# Substitutions in a nanobody against a RelE/ParE family toxin

The surface this nanobody covers is mostly helical, running from Glu89 through Tyr96 to Ala111 in the sequence MRIFKTRHFQRWVRKTALSDAALRKAVQEMTAGLIDTDLGGGVVKKRIGLAGRGKRGGARTLVATNKGNRWFFLFGFEKSERDNIGGDELQALQAYAADLLLLSAAHLDAAVADGALLEITDD

A neighbouring strand and loops complete the site. The target is a bacterial RelE/ParE family toxin from a type II toxin-antitoxin system.

Starting nanobody: EVQLQASGGGLVQAGGSLRLSCAASGSTYDIIVKAWYRQSPGKERELVAKSIAGKTSYADSVKGRFTISNDAAKNTVDLQMNSLKPEDTAVYYCNAQTARFRGARIGVESVWGQGTQVTVSS

Predicted structure:
């Protein structure tokens, strides 16, 4: 099972209290079926609690996944920034997810080496 | 930024084949739609083939003859054109739409390559 962040997600998440450990835990919850919303097209929404706020007041993450061995954190926002994403935005994310989910292991390794994706490891 | 470079055009006899290639450079992982358009003299640019979310679609005039494919390793989007007809004569353009992230918003930006001439003689 491999877990990734996009560069955009990394720029956003660095401004939050979310650690890679919290993101790994969110993926573990999603593999157990704890997904807040399945938006279709390989895109799911997962709420992750921020320190002292619980999940209702925390981060919203949009994740590309085949619900198995591939997990990509694409986009995140706090509820204070906006309530939800628009339909045109979802279509863009779904197209983005479809392309990422087609990448082979070798292409993923190249994307990590190029710095286009950041891989979350167990350590 | 994404930059596109189309190639592979040329002169071919009716019934022949050509393969066009569109090389992408820059922030290519942000590309979400890939398409080929064509434009004949005096006519509007028309969609030929499109690939979005892993699904392909084609103009009726080229279905069964043209195939769009992409190679993520080479960052190319190709158009295989078979059973070419004189009516396929046009300048062919590749097009990409890219995801653009701005703060807490997601947008789409369109990018065009330079055209490549395809001429099909009878």
């Amino acid at each position: 099972m491999r877990i990734f962040k996009t560069r955009h997600f990394q720029r956003w998440v660095r401004k939050t209290a979310l650690s890679d450990a919290a993101l790994r835990k969110a993926v573990q919850e999603m593999t157990a079926g704890l997904i807040d919303t399945d938006l279709g097209g390989g895109v799911v929404k997962k709420r992750i609690g921020l320190a002292g706020r619980g999940k209702r007041g925390g981060a919203r993450t949009l994740v590309a996944t085949n619900k198995g061995n591939r997990w990509f954190f694409l986009f995140g926002f706090e509820k204070s920034e906006r309530d939800n994403i628009g339909g045109d935005e979802l279509q863009a994310l779904q197209a983005y997810a479809a392309d990422l989910l087609l990448l082979s292991a070798a292409h993923l390794d190249a994307a990590v080496a190029d710095g286009a994706l950041l891989e979350i490891t167990d350590d | 930024e994404v930059q596109l470079q189309a190639s592979g055009g040329g002169l071919v006899q009716a019934g022949g084949s050509l393969r066009l290639s569109c090389a992408a450079s820059g922030s290519t992982y942000d590309i979400i739609v890939k398409a080929w358009y064509r434009q004949s003299p005096g006519k509007e640019r028309e969609l030929v083939a499109k690939s979005i979310a892993g699904k392909t679609s084609y103009a009726d005039s080229v279905k069964g003859r043209f195939t769009i494919s992409n190679d993520a390793a080479k960052n190319t989007v190709d158009l295989q054109m078979n059973s070419l007809k004189p009516e396929d004569t046009a300048v062919y353009y590749c097009n990409a739409q890219t995801a653009r992230f701005r703060g807490a918003r997601i947008g789409v930006e369109s990018v065009w390559g330079q055209g490549t001439q395809v001429t099909v003689s009878s």

All structures here are computational predictions, and all outcomes come from scoring their interfaces, not from measurement. Residues are numbered sequentially along each chain, not by an antibody scheme. Each step alters the parent sequence, meaning the best binder so far, and is compared with it.

## Valine in place of Ile106

Valine in place of Ile106, in the binder's CDR3, leaves the score essentially unchanged. Isoleucine rests against the target's Phe75, Glu89 and Leu93 and forms a backbone hydrogen bond to Glu89. Valine, one carbon smaller, loses only Phe75, while binder Ala104 gains contact with target Glu81. The loss and gain may offset each other. The parent sequence keeps isoleucine.

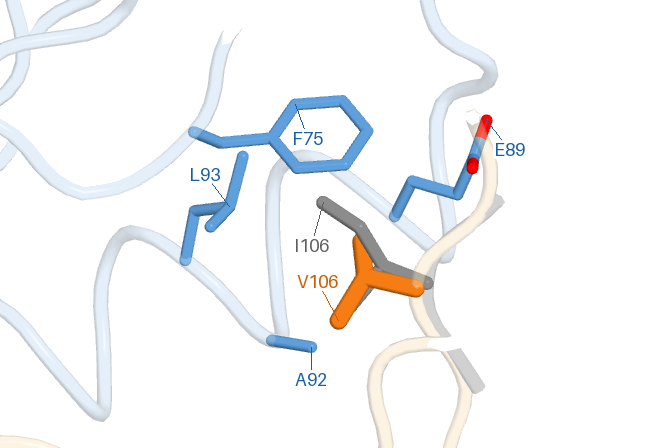
Valine (orange, the new side chain) in place of Ile106 (gray, the old), with target Phe75, Glu89, Ala92 and Leu93 in blue. Only one of the repeated predictions is pictured each time, with dashes for its possible hydrogen bonds; only those that persist from model to model count as bonds in the text.

## Valine in place of Ile32

In CDR1, valine in place of Ile32 is expected to hurt. Isoleucine lies across the target's Ala92, Ala95 and Tyr96, a nonpolar patch on one face of a helix. The variant cannot be placed reliably on the target, but valine may be too short to span this patch. Ile32 stays.

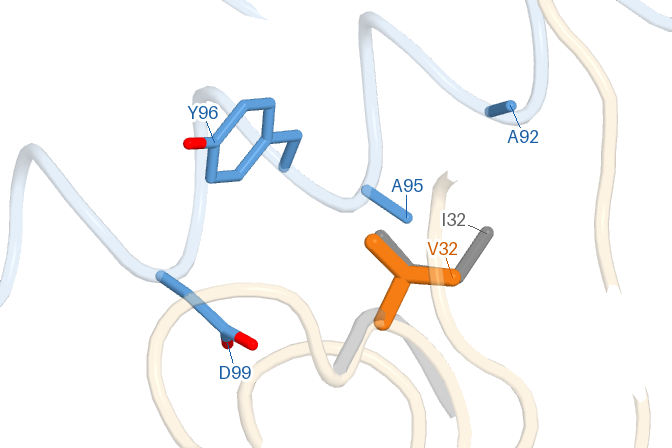
Valine in place of Ile32, with target Ala92, Ala95, Tyr96 and Asp99.

## Tryptophan in place of Ile32, isoleucine in place of Phe101

With tryptophan in place of Ile32 and isoleucine in place of Phe101, the design is far inferior by the score. In the parent sequence, Ile32 covers the helical patch while Phe101, in CDR3, sits among the rings of target His8, Phe75 and Tyr96. No dependable arrangement emerges for the variant. Tryptophan could crowd the helix and isoleucine could forfeit aromatic packing, but their effects cannot be separated. Neither is kept.

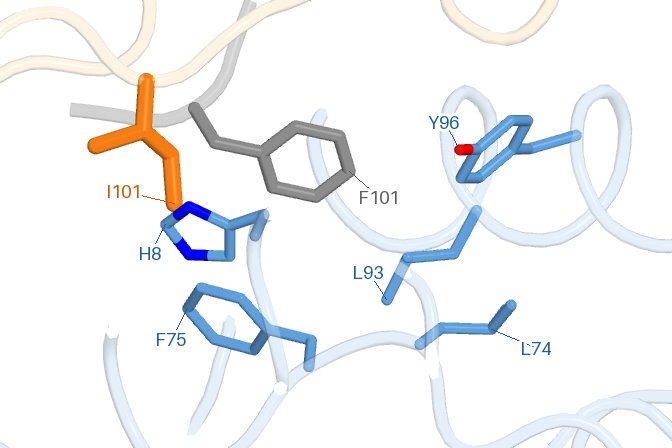
Isoleucine in place of Phe101, overlaid on the parent's pose, with target His8, Phe75, Leu93 and Tyr96.

## Leucine in place of Ile52

Leucine in place of Ile52, in CDR2, is inferior by the score and is dropped. Isoleucine leans on target Ala95, whereas the leucine variant's position is uncertain. The two side chains are equal in size and similarly nonpolar, so branching may matter, although the contacts offer no firm explanation.

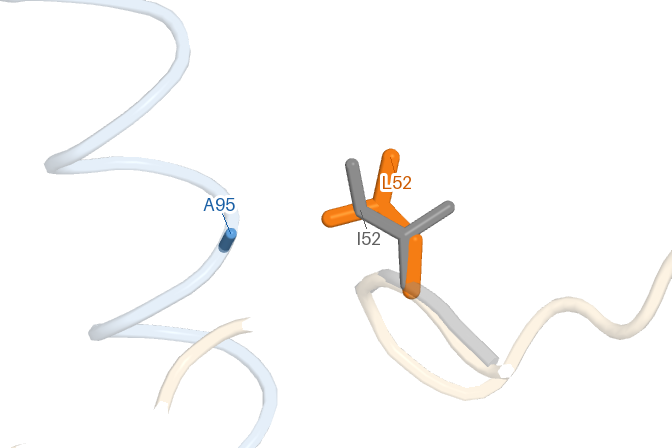
Leucine in place of Ile52, with target Ala95.

## Proline in place of Tyr29, leucine in place of Gly103

Together, proline in place of Tyr29 and leucine in place of Gly103 are expected to hurt badly. Tyr29, in CDR1, lies against target Ala111 and Ala116; Gly103, in CDR3, only grazes target His8 and Phe75. The variant's modelled complex is too uncertain to read. Proline restricts the backbone and replacing glycine removes flexibility, so either substitution might distort its loop. The parent sequence stands.

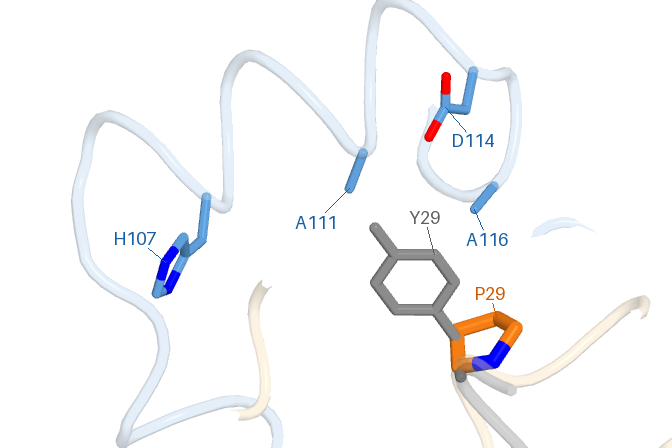
Proline in place of Tyr29, overlaid on the parent's pose, with target His107, Ala111, Asp114 and Ala116.

## Arginine in place of Gly54, histidine in place of Phe101

Arginine in place of Gly54, paired with histidine in place of Phe101, gives a design inferior by the score. Gly54, in CDR2, just brushes target Leu102, while Phe101 occupies the aromatic cluster. The new contacts are unresolved. Histidine keeps a ring but may be too polar for the cluster, and arginine adds bulk and charge beside a leucine. Either could be responsible, and both are discarded.

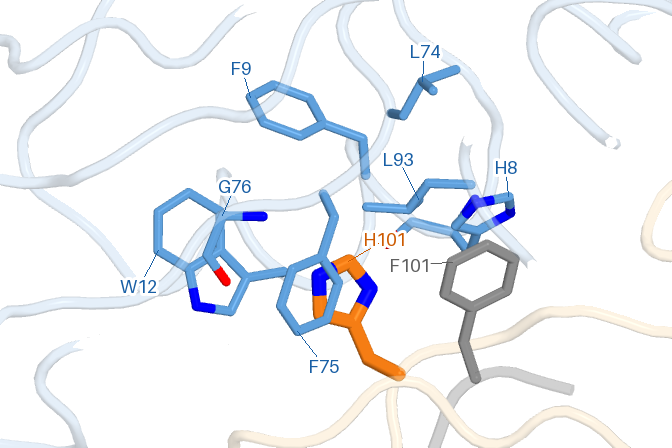
Histidine in place of Phe101, with target His8, Phe9, Trp12, Phe75 and Leu93.

## Isoleucine in place of Tyr29

Isoleucine in place of Tyr29 is expected to help. Where tyrosine meets the target's Ala111 and Ala116, isoleucine settles against its Leu100 and Leu117. Leucines offer more hydrocarbon surface than alanines, and a branched aliphatic side chain plausibly fits against them better than a flat ring with a polar tip. This variant becomes the parent sequence.

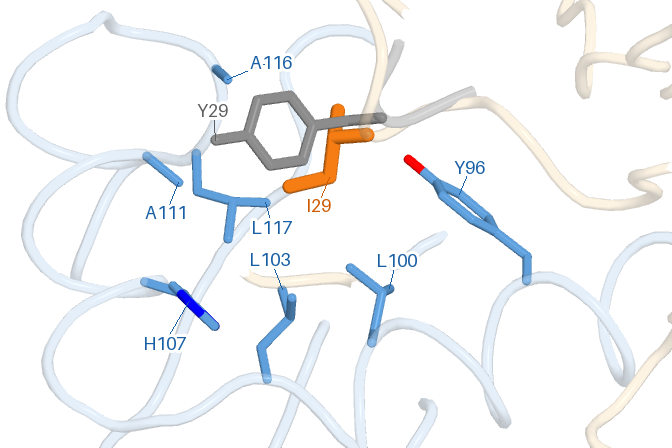
Isoleucine in place of Tyr29, with target Leu100, Ala111, Ala116 and Leu117.

## Leucine in place of Ile32

By the score, leucine in place of Ile32 is far inferior. Isoleucine's contacts with target Ala92, Ala95 and Tyr96 give way to a complex with no settled geometry. Leucine has the same volume but branches one carbon farther from the backbone, which suggests that this patch selects for shape as well as hydrophobicity. Isoleucine is retained.

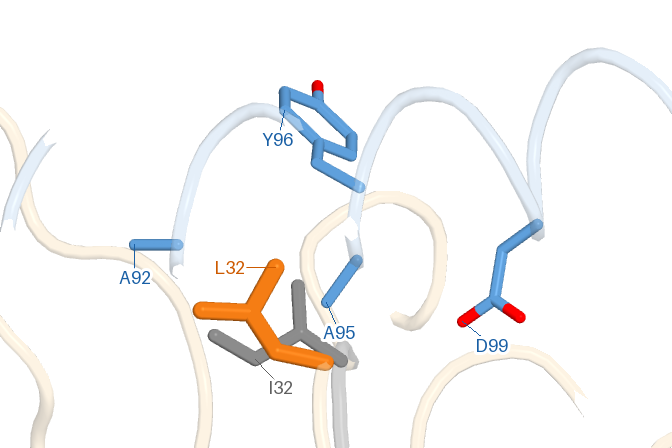
Leucine in place of Ile32, with target Ala92, Ala95, Tyr96 and Asp99.

## Valine in place of Ala104 and Ile106

Valine in place of both Ala104 and Ile106 is expected to hurt greatly. Their backbone hydrogen bonds, to target Arg82 and Glu89 respectively, survive. Position 106 again loses target Phe75, and binder Ala53 gains contact with target Ala98. These small shifts do not explain so large a drop. Since Val106 alone is neutral in the starting design, Val104 or the combination may strain the loop. The pair is set aside.

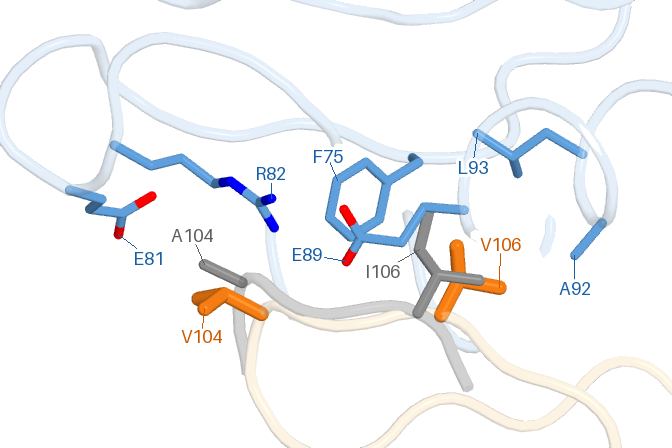
Valine in place of Ala104 and Ile106, with target Phe75, Arg82, Glu89 and Leu93.

## Tryptophan in place of Ile32, valine in place of Ala53

The variant with tryptophan in place of Ile32 and valine in place of Ala53 is much inferior by the score. Ile32 fits against the helical patch, and Ala53, in CDR2, lightly touches target Ala95 and Ala98. Both substitutions add bulk facing the same helix and may push the partners apart, though there is no trustworthy pose to confirm this. Neither carries forward.

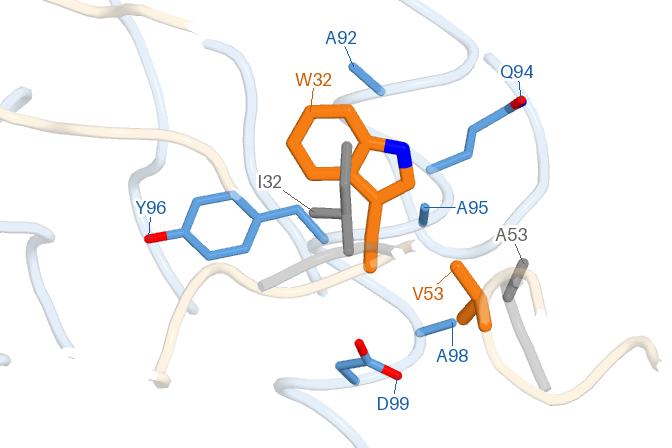
Tryptophan in place of Ile32 and valine in place of Ala53, overlaid on the parent's pose, with target Ala92, Ala95, Tyr96 and Ala98.

## Tyrosine in place of Phe101, tryptophan in place of Ala104

Tyrosine in place of Phe101 with tryptophan in place of Ala104 is expected to hurt severely. In this parent sequence Phe101 contacts target His8, Phe75, Leu93 and Tyr96, and Ala104 makes its backbone hydrogen bond to target Arg82. How the variant sits is unclear. Burying a hydroxyl could be costly, as could fitting a large indole where a methyl group was. Both original residues remain.

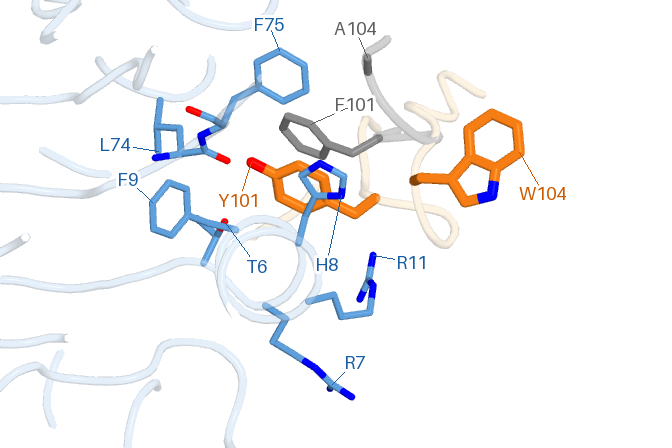
Tyrosine in place of Phe101 and tryptophan in place of Ala104, overlaid on the parent's pose, with target Arg7, His8, Arg11 and Phe75.

## Glutamate in place of Ile32

Glutamate in place of Ile32 proves far inferior by the score and is rejected. The prediction no longer locates the binder with confidence. A carboxylate laid over target Ala92, Ala95 and Tyr96 would lose water without gaining a positive partner, and nearby target Asp99 might repel it.

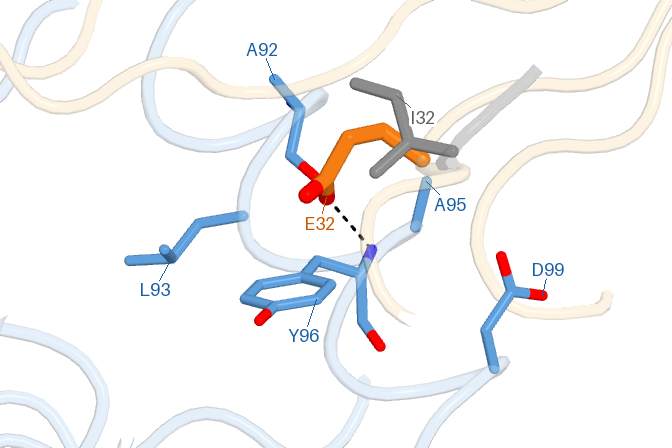
Glutamate in place of Ile32, with target Ala92, Ala95, Tyr96 and Asp99.

## Aspartate in place of Gly103, threonine in place of Arg105

Aspartate in place of Gly103 and threonine in place of Arg105 are jointly expected to hurt. Binder Arg105 lies close to target Arg82, another positive charge. Threonine removes that pairing but only skims target Phe75, Arg82 and Glu89, while aspartate, like glycine, hardly reaches target His8 and Phe75. Any relief of repulsion may be outweighed by losing glycine's flexibility or arginine's long side chain. The parent sequence is unchanged.

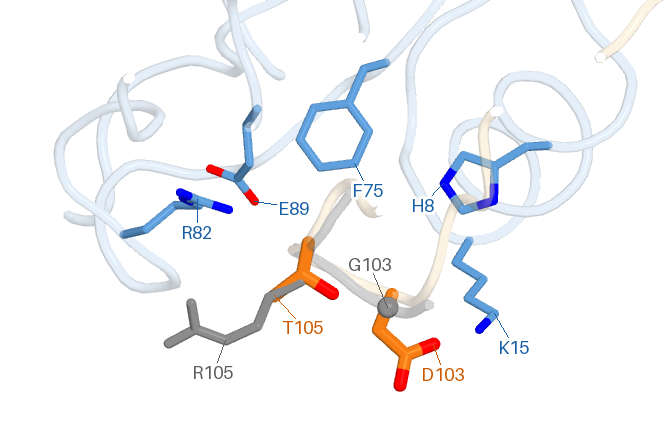
Aspartate in place of Gly103 and threonine in place of Arg105, with target His8, Phe75, Arg82 and Glu89.

## Asparagine in place of Asp30, lysine in place of Ile52

With asparagine in place of Asp30 and lysine in place of Ile52, the design is superior by the score. Asparagine, in CDR1, preserves aspartate's hydrogen bond to target Tyr96, and lysine touches target Ala95 more lightly than isoleucine. Elsewhere, binder Ile106 trades target Phe75 for Ala92, and binder Phe101 loses target Leu93. The contacts do not account for the gain, but both substitutions make the binder more positive, which may suit a helix bearing Glu89 and Asp99. Both enter the parent sequence.

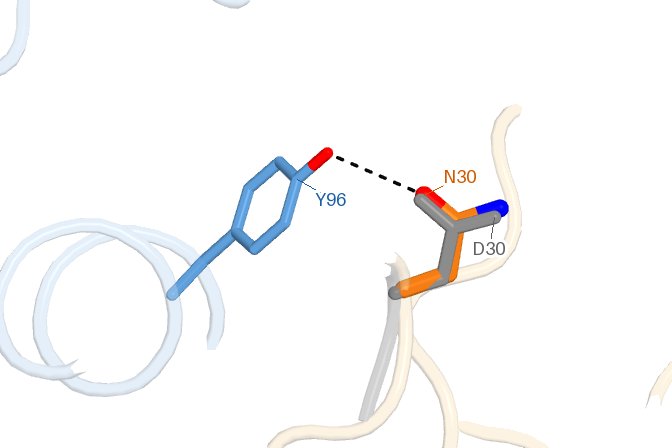
Asparagine in place of Asp30, with target Tyr96.

## Isoleucine in place of Ala99, aspartate in place of Ser110

In CDR3, isoleucine in place of Ala99 and aspartate in place of Ser110 are expected to help greatly. Neither original residue contacts the target consistently. Isoleucine now reaches target Ala92, Leu93 and Tyr96, while binder Ile106 shifts from target Ala92 back to Phe75. Asp110 makes no lasting contact. Added nonpolar packing on the helix is a plausible explanation, although neither substitution is tested alone. Both are kept.

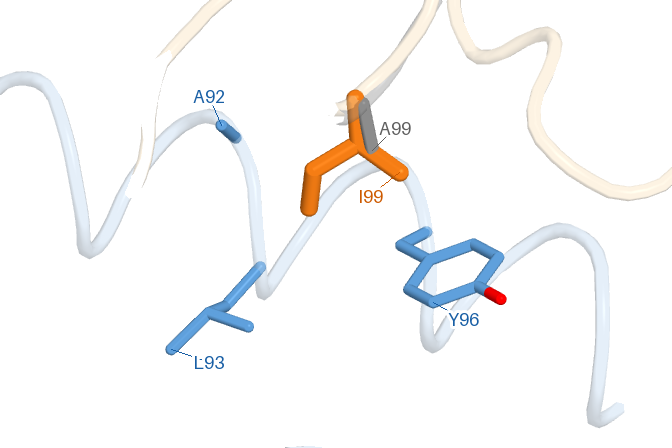
Isoleucine in place of Ala99, with target Ala92, Leu93 and Tyr96.

## What this target wants from a binder

The best design carries Ile29, Asn30, Lys52, Ile99 and Asp110. It is far superior to the start by the score, and its interface is predicted with confidence.

Final nanobody: EVQLQASGGGLVQAGGSLRLSCAASGSTINIIVKAWYRQSPGKERELVAKSKAGKTSYADSVKGRFTISNDAAKNTVDLQMNSLKPEDTAVYYCNAQTIRFRGARIGVEDVWGQGTQVTVSS

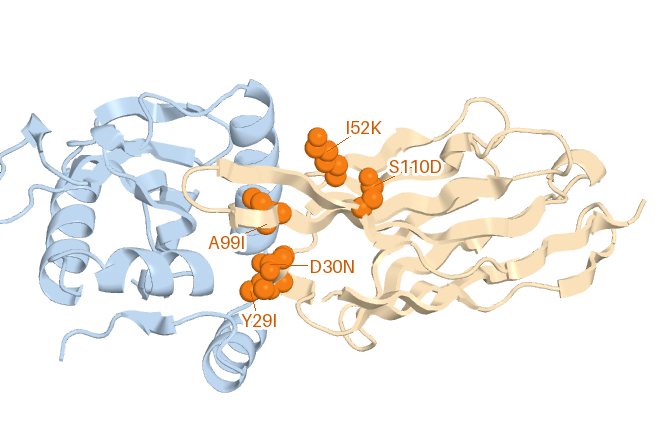
The final complex, with the target pale blue, the binder pale orange and the substituted side chains as orange spheres.

The predictions favor closely fitted nonpolar side chains around target Ala92, Leu93, Ala95 and Tyr96. Binder Ile32 is preferred over every replacement tried, and Ile99 extends the packing beside it. Phe101 fills the cluster of target His8, Phe75 and Tyr96, while Ile29 reaches target Leu100 and Leu117. Position 106 suits a branched aliphatic residue, with isoleucine reaching farther than valine. Hydrogen bonds frame this core: binder Asn30 to target Tyr96, and backbone bonds from binder Ala104 and Ile106 to target Arg82 and Glu89.

The predictions disfavor shortening, rebranching or charging position 32, and leucine at position 52. Designs that enlarge position 32 or replace Phe101, Gly103 or Ala104 also fare poorly, though only paired substitutions support that warning. On this evidence, the favored CDR3 keeps its phenylalanine and the small residues at 103 and 104.